User: The target is a DUF2383 domain-containing protein: MDKNEALIQEVYKNTKMGGDSIIDLIDRANDPKFRSEMTSELESYRRFSEEASRRLQERGLKPTELTATAKMGAKLGMAFNTLLDTTTSHLAELMINGATMGIIDLEKKLNDGTYSCDAKNLAEDVLKFEKSTVERLGEFL

The starting nanobody, numbered sequentially like the target, is: QVQLVETGGGLVQPGGSLRLSCTASGFTVSNYNMTWYRQAPGKQRELVAVILGKSGSTNYTDSVRGRFTISRDNTKNMVYLQMNSLKPEDTAVYYCNVLSSDSWGQGTQVTVSS

A model of the two together, with the target as the first chain:
Amino acid sequence: MDKNEALIQEVYKNTKMGGDSIIDLIDRANDPKFRSEMTSELESYRRFSEEASRRLQERGLKPTELTATAKMGAKLGMAFNTLLDTTTSHLAELMINGATMGIIDLEKKLNDGTYSCDAKNLAEDVLKFEKSTVERLGEFL
Amino acid sequence: QVQLVETGGGLVQPGGSLRLSCTASGFTVSNYNMTWYRQAPGKQRELVAVILGKSGSTNYTDSVRGRFTISRDNTKNMVYLQMNSLKPEDTAVYYCNVLSSDSWGQGTQVTVSS
């Protein structure tokens, strides 16, 4: 797999996990303003993961399910699913931690190689979105 | 005028420790999500640690978790990075910043070499 395809797969994984985490949490969120933010973020994550998936399909690839991410899911999915201390502040902090991990993973991946402008720009658009997400979610802490 | 000045870098042997300091002026650090980034030669900057402004909660890249500690002193308007058990791969210029800012200071060089 070339470096560009690996970066697009990382974008897909990152954004798919973000969206799935919101799906897992949104029924536990009671503040209407916070739910509106979650919905907006879910829409953006889905748009990014769909774009990444489309680019993989254009290259004859499928988005690969990454079973090795089960432990990251403990912080995002399983902890979310088992927590009934679902204050808006706590939920926002969990989502911020997930977005921060996404930033870290993408920046590390960008350092792992040299990429075409198209692949790099997609990853950088996701980074910009993740950083702004951390800032917006901070308002709910 | 917003400024962030990083200090405390240096040359250290593997296994050693350093404490980086970030002096902020023009804004209050506890109102923002403050970060340490690093940039190794030939690489892009990457996020190392974050401390959330409101809650004070922290997070780290996996390669430094358990070795590095980000903290702040709101009285002095400073952010710190305590780096223990340093490894050659930690060699980089370290930058303090607000998470969403594209404005970077000079940074402080950390070199881990025997």

Expert: All structures and changes in binding discussed here are computational predictions rather than measurements.

User: What does L52I do in the binder's CDR2, where Leu52 rests against the target's Ile96?

Expert: This substitution is computed to be favorable, and the variant becomes the running best. Ile52 still packs against Ile96. The two side chains are equally large and both hydrophobic, but isoleucine branches closer to the backbone, so the gain probably comes from a shape that sits better against this target helix.

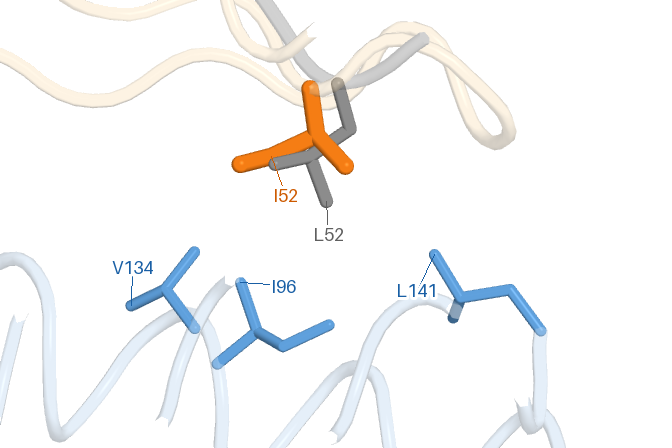
L52I is shown with the old side chain in gray, the new one in orange, and target Ile96, Val134 and Leu141 in blue. Here and below, any dashes link polar atoms that lie close in one sampled model; only those that persist from model to model count as bonds in the text.

User: With Ile52 kept, what about S100L in CDR3? The binder's Ser100 hydrogen-bonds to target Glu135.

Expert: It is computed to be strongly unfavorable, and no reliable binding pose emerges. Leucine has no hydroxyl to offer Glu135, and its larger, nonpolar side chain may be hard to accommodate beside that charged residue.

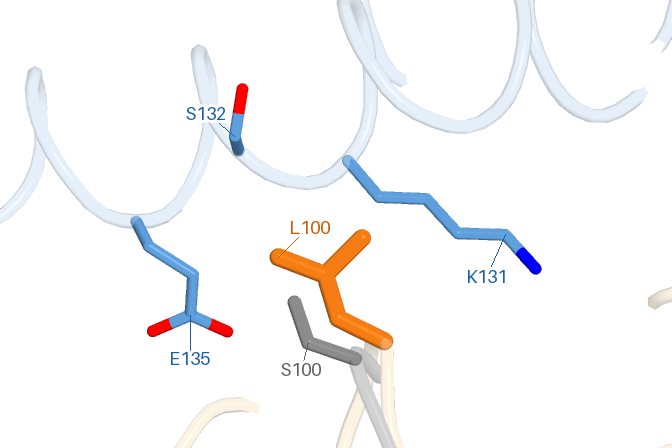
S100L is overlaid on the earlier pose near target Lys131, Ser132 and Glu135.

User: The binder's Lys54, in CDR2, lies against target Leu141. How does K54E fare?

Expert: Reversing the charge is computed to be highly unfavorable. The binder can no longer be placed with confidence, so any explanation is tentative. Glutamate may be repelled by the target's nearby Glu139, and it has a shorter hydrocarbon stretch to lay against Leu141.

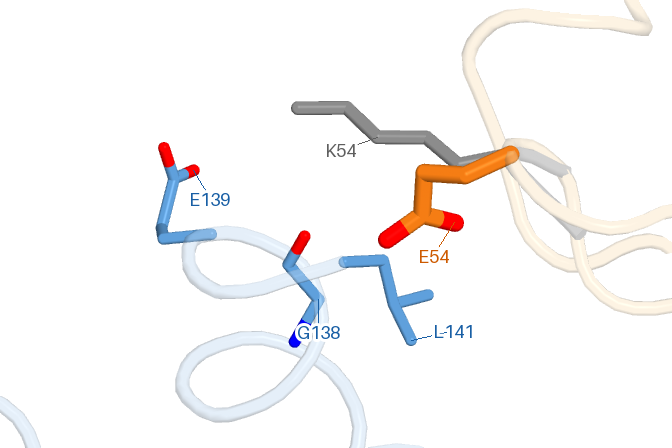
K54E is overlaid on the earlier pose beside target Gly138, Glu139 and Leu141.

User: What happens with I52M, which replaces the isoleucine touching target Ile96?

Expert: The variant is computed to be very unfavorable, with no dependable model of the complex. Methionine is hydrophobic too, but it is longer, unbranched and more flexible. That suggests the site needs a compact shape as well as a nonpolar surface.

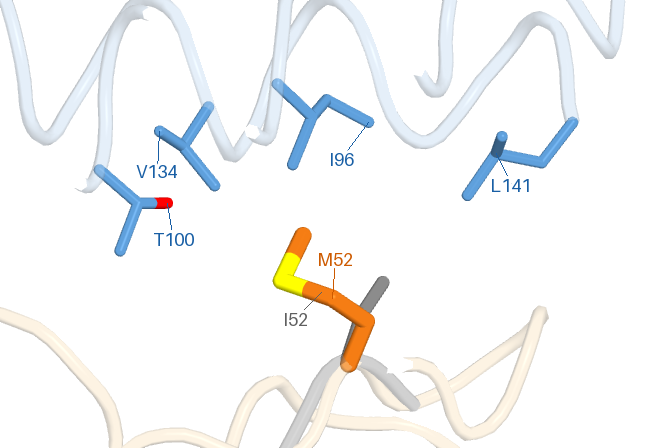
I52M is superposed on the earlier pose among target Ile96, Thr100, Val134 and Leu141.

User: And S100T, at the binder serine that hydrogen-bonds to target Glu135?

Expert: Threonine is computed to be favorable, so the running best now carries both L52I and S100T. The binder's Thr100 packs against target Lys131 and Glu135, although the serine's hydrogen bond is no longer seen. The added methyl group probably improves the fit against the hydrocarbon portions of these charged side chains while adding little bulk.

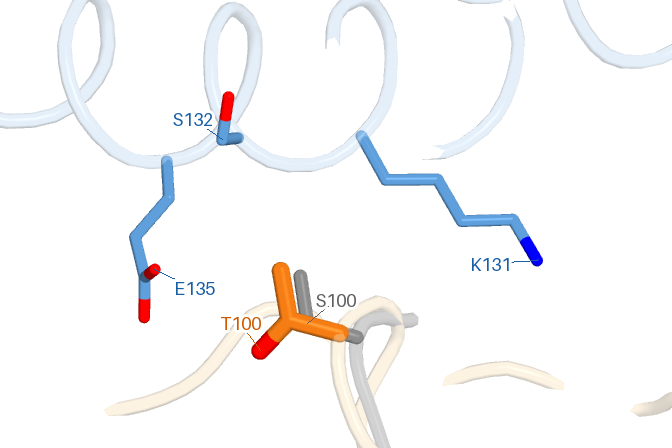
S100T is shown with target Lys131, Ser132 and Glu135.

User: How does I52W compare, given that the binder's Ile52 packs against target Ile96?

Expert: Against the new running best, it is computed to be strongly unfavorable. The prediction does not settle on a trustworthy pose. Tryptophan's broad, rigid rings are probably too large for a space that suits isoleucine, so Ile52 stays.

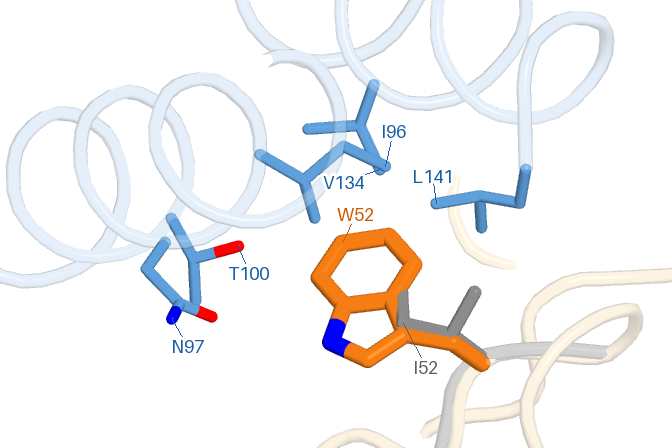
I52W is overlaid on the earlier pose with target Ile96, Asn97, Thr100, Val134 and Leu141.

User: The binder's Thr100 sits against target Lys131 and Glu135. What does T100A do?

Expert: Trimming it to alanine is computed to be very unfavorable. Ala100 only grazes those two residues. Elsewhere, binder Leu99 gains a contact with target Ile103, while binder Glu46 loses its hydrogen bond to target Asn111. Alanine seems too small to maintain the local packing, and the distant changes may reflect a small shift of the whole binder.

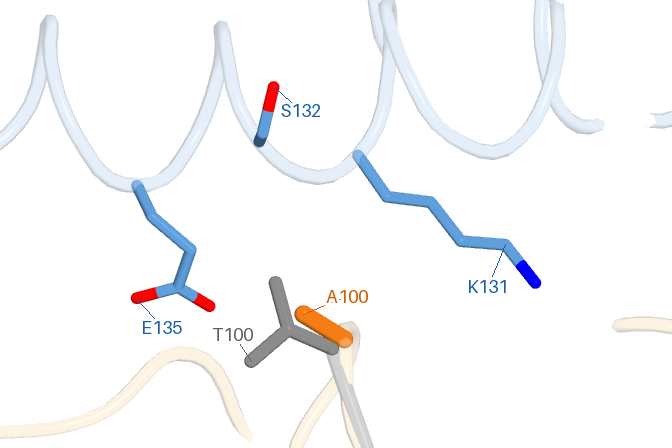
T100A appears beside target Lys131, Ser132 and Glu135.

User: What about L99Y? Leu99, in the binder's CDR3, contacts target Lys131 and Val134.

Expert: Tyrosine there is computed to be highly unfavorable, and the binding arrangement becomes uncertain. Leucine plausibly matches the nonpolar patch formed by Val134 and the stem of Lys131, whereas a longer aromatic side chain with a polar tip may crowd the helix.

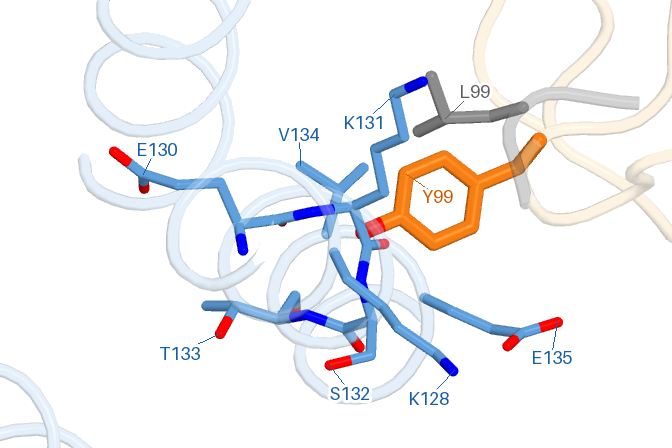
L99Y is superposed on the earlier pose near target residues including Lys131, Val134 and Glu135.

User: Ser55 in the binder's CDR2 only brushes target Glu93 and Leu141. How does S55R turn out?

Expert: It is computed to be strongly unfavorable. Arg55 nevertheless forms salt bridges with target Asp85 and Glu93, hydrogen-bonds to Thr87 and Ser89, and packs against His90 and Glu93. Meanwhile, binder Lys54 loses its contact with target Leu141. The new contacts do not explain the result. Perhaps the lost packing, together with the cost of immobilizing arginine and stripping away its water, outweighs them.

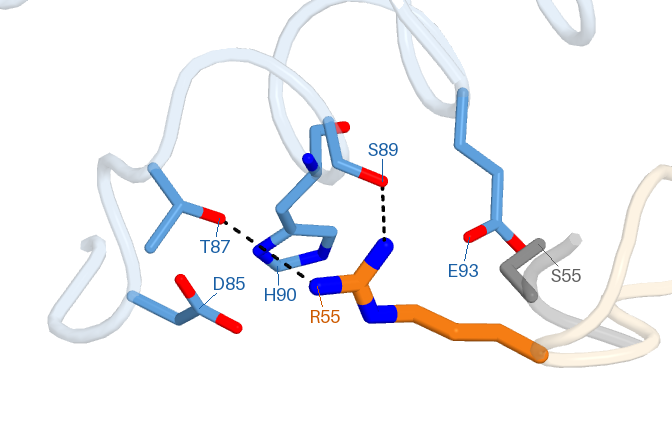
S55R is shown with the old binder laid onto the new pose, near target Asp85, Thr87, Ser89, His90 and Glu93.

User: What does K54N do to the lysine that rests on target Leu141?

Expert: This substitution is computed to be very unfavorable and yields no convincing pose. Asparagine is neutral, so charge repulsion alone cannot account for both results at this position. Glutamate and asparagine each give up lysine's reach and its positive charge, and either property may matter.

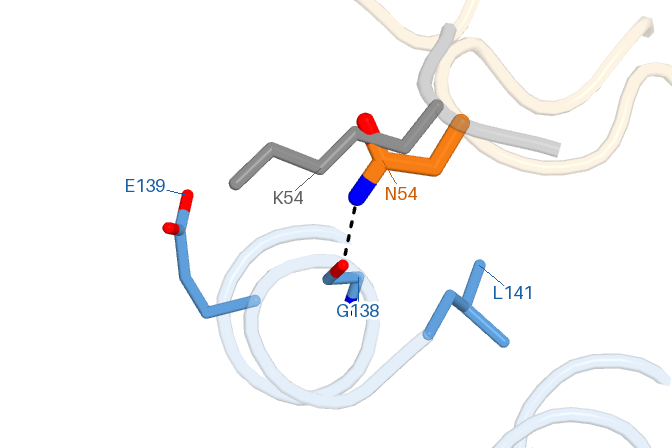
K54N is shown with target Gly138, Glu139 and Leu141.

User: And L99E, replacing the leucine that lies against target Lys131 and Val134?

Expert: Glutamate is computed to be highly unfavorable here, leaving the binder without a reliable placement. Although it could in principle pair with Lys131, it would also bring a charge up to nonpolar Val134 and close to the target's Glu135. Taken with the tyrosine variant, this points to a need for a medium-sized hydrophobic side chain.

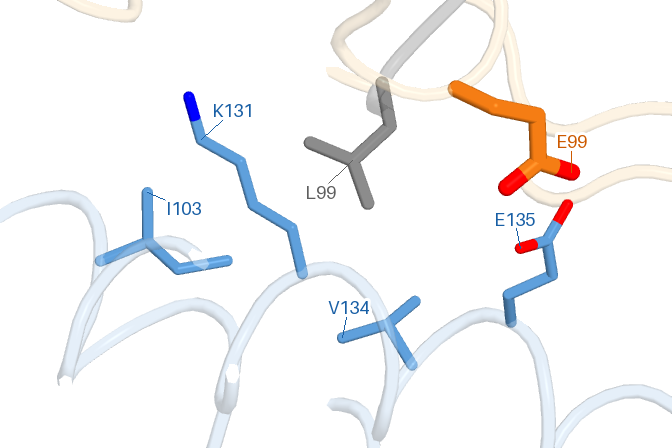
L99E is overlaid on the earlier pose among target Ile103, Lys131, Val134 and Glu135.

User: How does T100Y fare, where the binder's threonine meets target Lys131 and Glu135?

Expert: The change is computed to be strongly unfavorable, and the modelled complex is too uncertain to read contacts from. Tyrosine retains a hydroxyl but holds it at the far end of a large ring. As with leucine at this position, excess bulk is a likely cause.

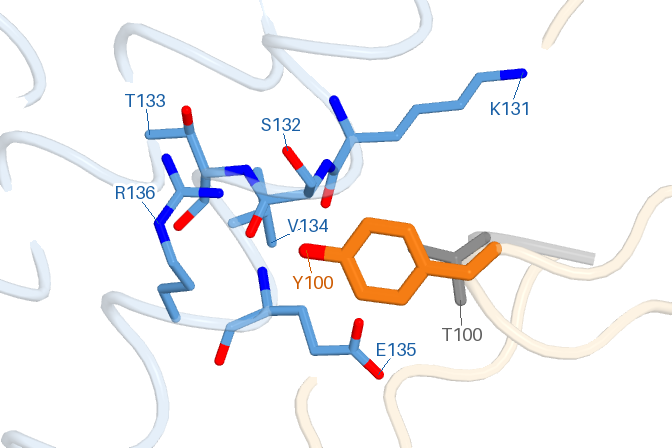
T100Y is superposed on the earlier pose along target residues Lys131 to Arg136.

User: In the binder's CDR1, Asn33 makes only glancing contact with target Val134 and Glu135. What about N33T?

Expert: It is computed to be unfavorable, though less severely than the preceding variant. Thr33 packs against Val134, and a hydrogen bond involving backbone links it to Glu135, but binder Glu46 loses its hydrogen bond to target Asn111. Closer contact at CDR1 may come at the expense of the fit along the framework. The running best keeps Asn33.

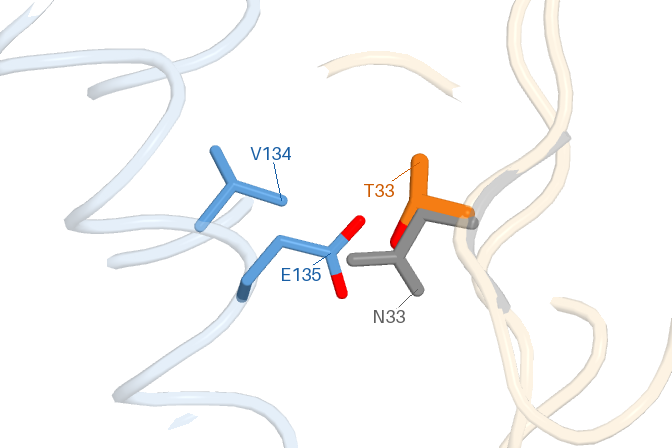
N33T appears next to target Val134 and Glu135.

User: What happens with T100E, at the binder threonine packed against target Lys131 and Glu135?

Expert: That variant is computed to be very unfavorable. Glu100 touches target Lys131 and Ser132, but its negative charge lies close to that of Glu135. The hydrogen bond from binder Glu46 to target Asn111 also disappears. Repulsion from Glu135 probably adds to the difficulty of fitting a longer side chain here.

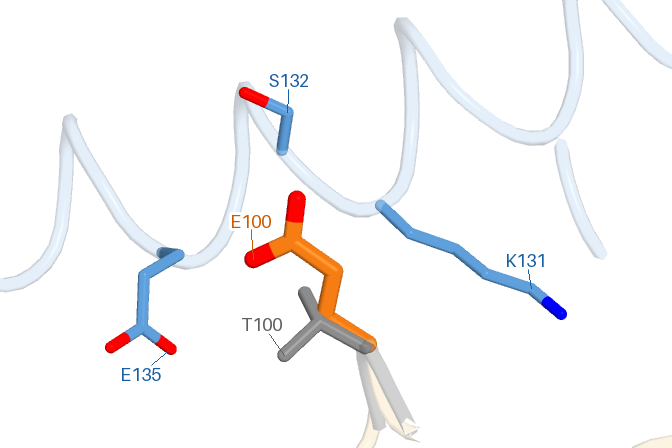
T100E is shown beside target Lys131, Ser132 and Glu135.

User: Val50 in the binder's CDR2 hardly reaches the target's own Thr100. What does V50Q do?

Expert: Glutamine is computed to be highly unfavorable, with no well-defined pose. Valine's marginal contact does not explain so large an effect. It may help support neighboring binder side chains, or it may occupy a space too tight for a longer, polar residue.

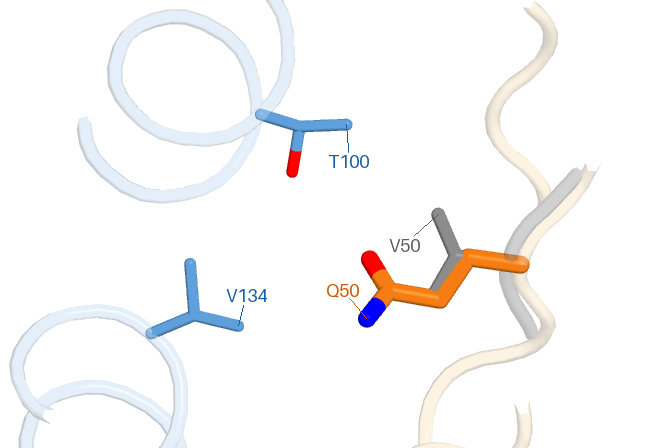
V50Q is overlaid on the earlier pose near target Thr100 and Val134.

User: And S55T, at the serine that lightly touches target Glu93 and Leu141?

Expert: This one is computed to be roughly neutral, so the running best retains Ser55. Thr55 packs against Leu141, but the closer contact brings no clear predicted gain. The position appears to tolerate a small, conservative change much better than it does arginine.

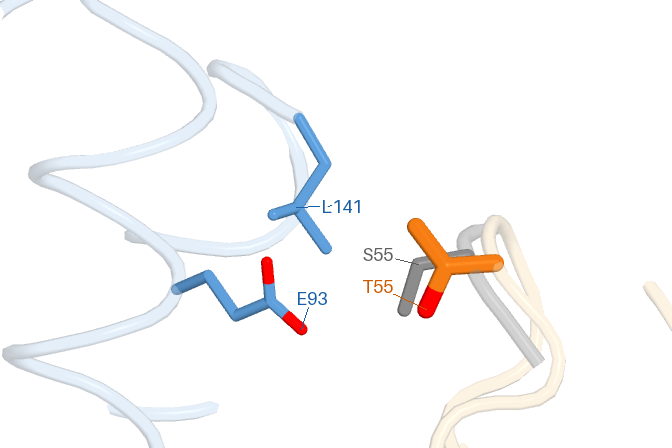
S55T is shown with target Glu93 and Leu141.

User: Which design comes out best overall?

Expert: It is the variant carrying L52I and S100T: QVQLVETGGGLVQPGGSLRLSCTASGFTVSNYNMTWYRQAPGKQRELVAVIIGKSGSTNYTDSVRGRFTISRDNTKNMVYLQMNSLKPEDTAVYYCNVLTSDSWGQGTQVTVSS

Relative to the starting nanobody, the pair of substitutions is computed to be strongly favorable, and the interface is predicted with confidence.

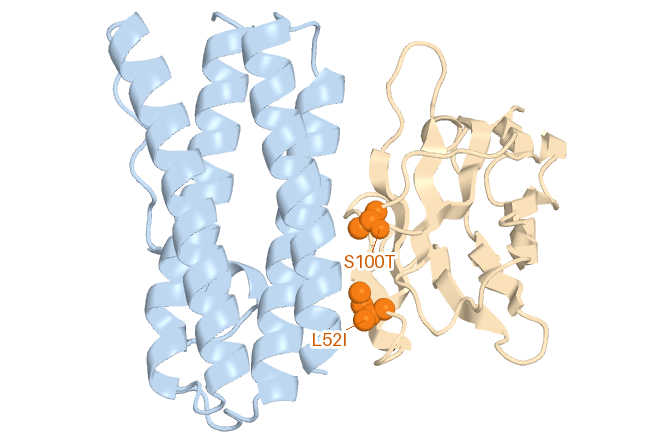
The whole final complex is shown with the target in pale blue, the binder in pale orange, and the binder's Ile52 and Thr100 side chains as orange spheres.

User: What does this target want from a binder?

Expert: The predictions favor a binder that meets the target's helices with both its framework and its loops. In the framework, Tyr37 hydrogen-bonds to target Glu107 and Lys131, while Leu47 packs against target Ile104 and makes a backbone hydrogen bond to Glu107. Binder Lys43, Gln44 and Glu46 form hydrogen bonds with target Asn111. In CDR2, Ser57 hydrogen-bonds to target Glu93, and Asn59 rests on target Thr100. None of these binder positions is varied, so their importance is inferred from the modelled structure alone.

Among the substituted positions, the predictions favor closely matched shapes. Binder position 52 does best with compact, branched isoleucine against target Ile96, and position 54 with long, positively charged lysine against Leu141. Position 99 prefers leucine over target Lys131 and Val134. Position 100 prefers threonine against Lys131 and Glu135, where alanine appears too small and leucine or tyrosine too large. Binder Asn33 and Val50 fare better than their replacements, and either serine or threonine suits position 55.

The predictions disfavor large aromatics at binder positions 52, 99 and 100, flexible methionine at 52, asparagine at 54, and negative charge at 54, 99 and 100, near the target's Glu135 and Glu139. They also argue against choosing a side chain merely because it adds contacts: Arg55 and Thr33 each gain some locally, lose one elsewhere, and are computed to be unfavorable overall.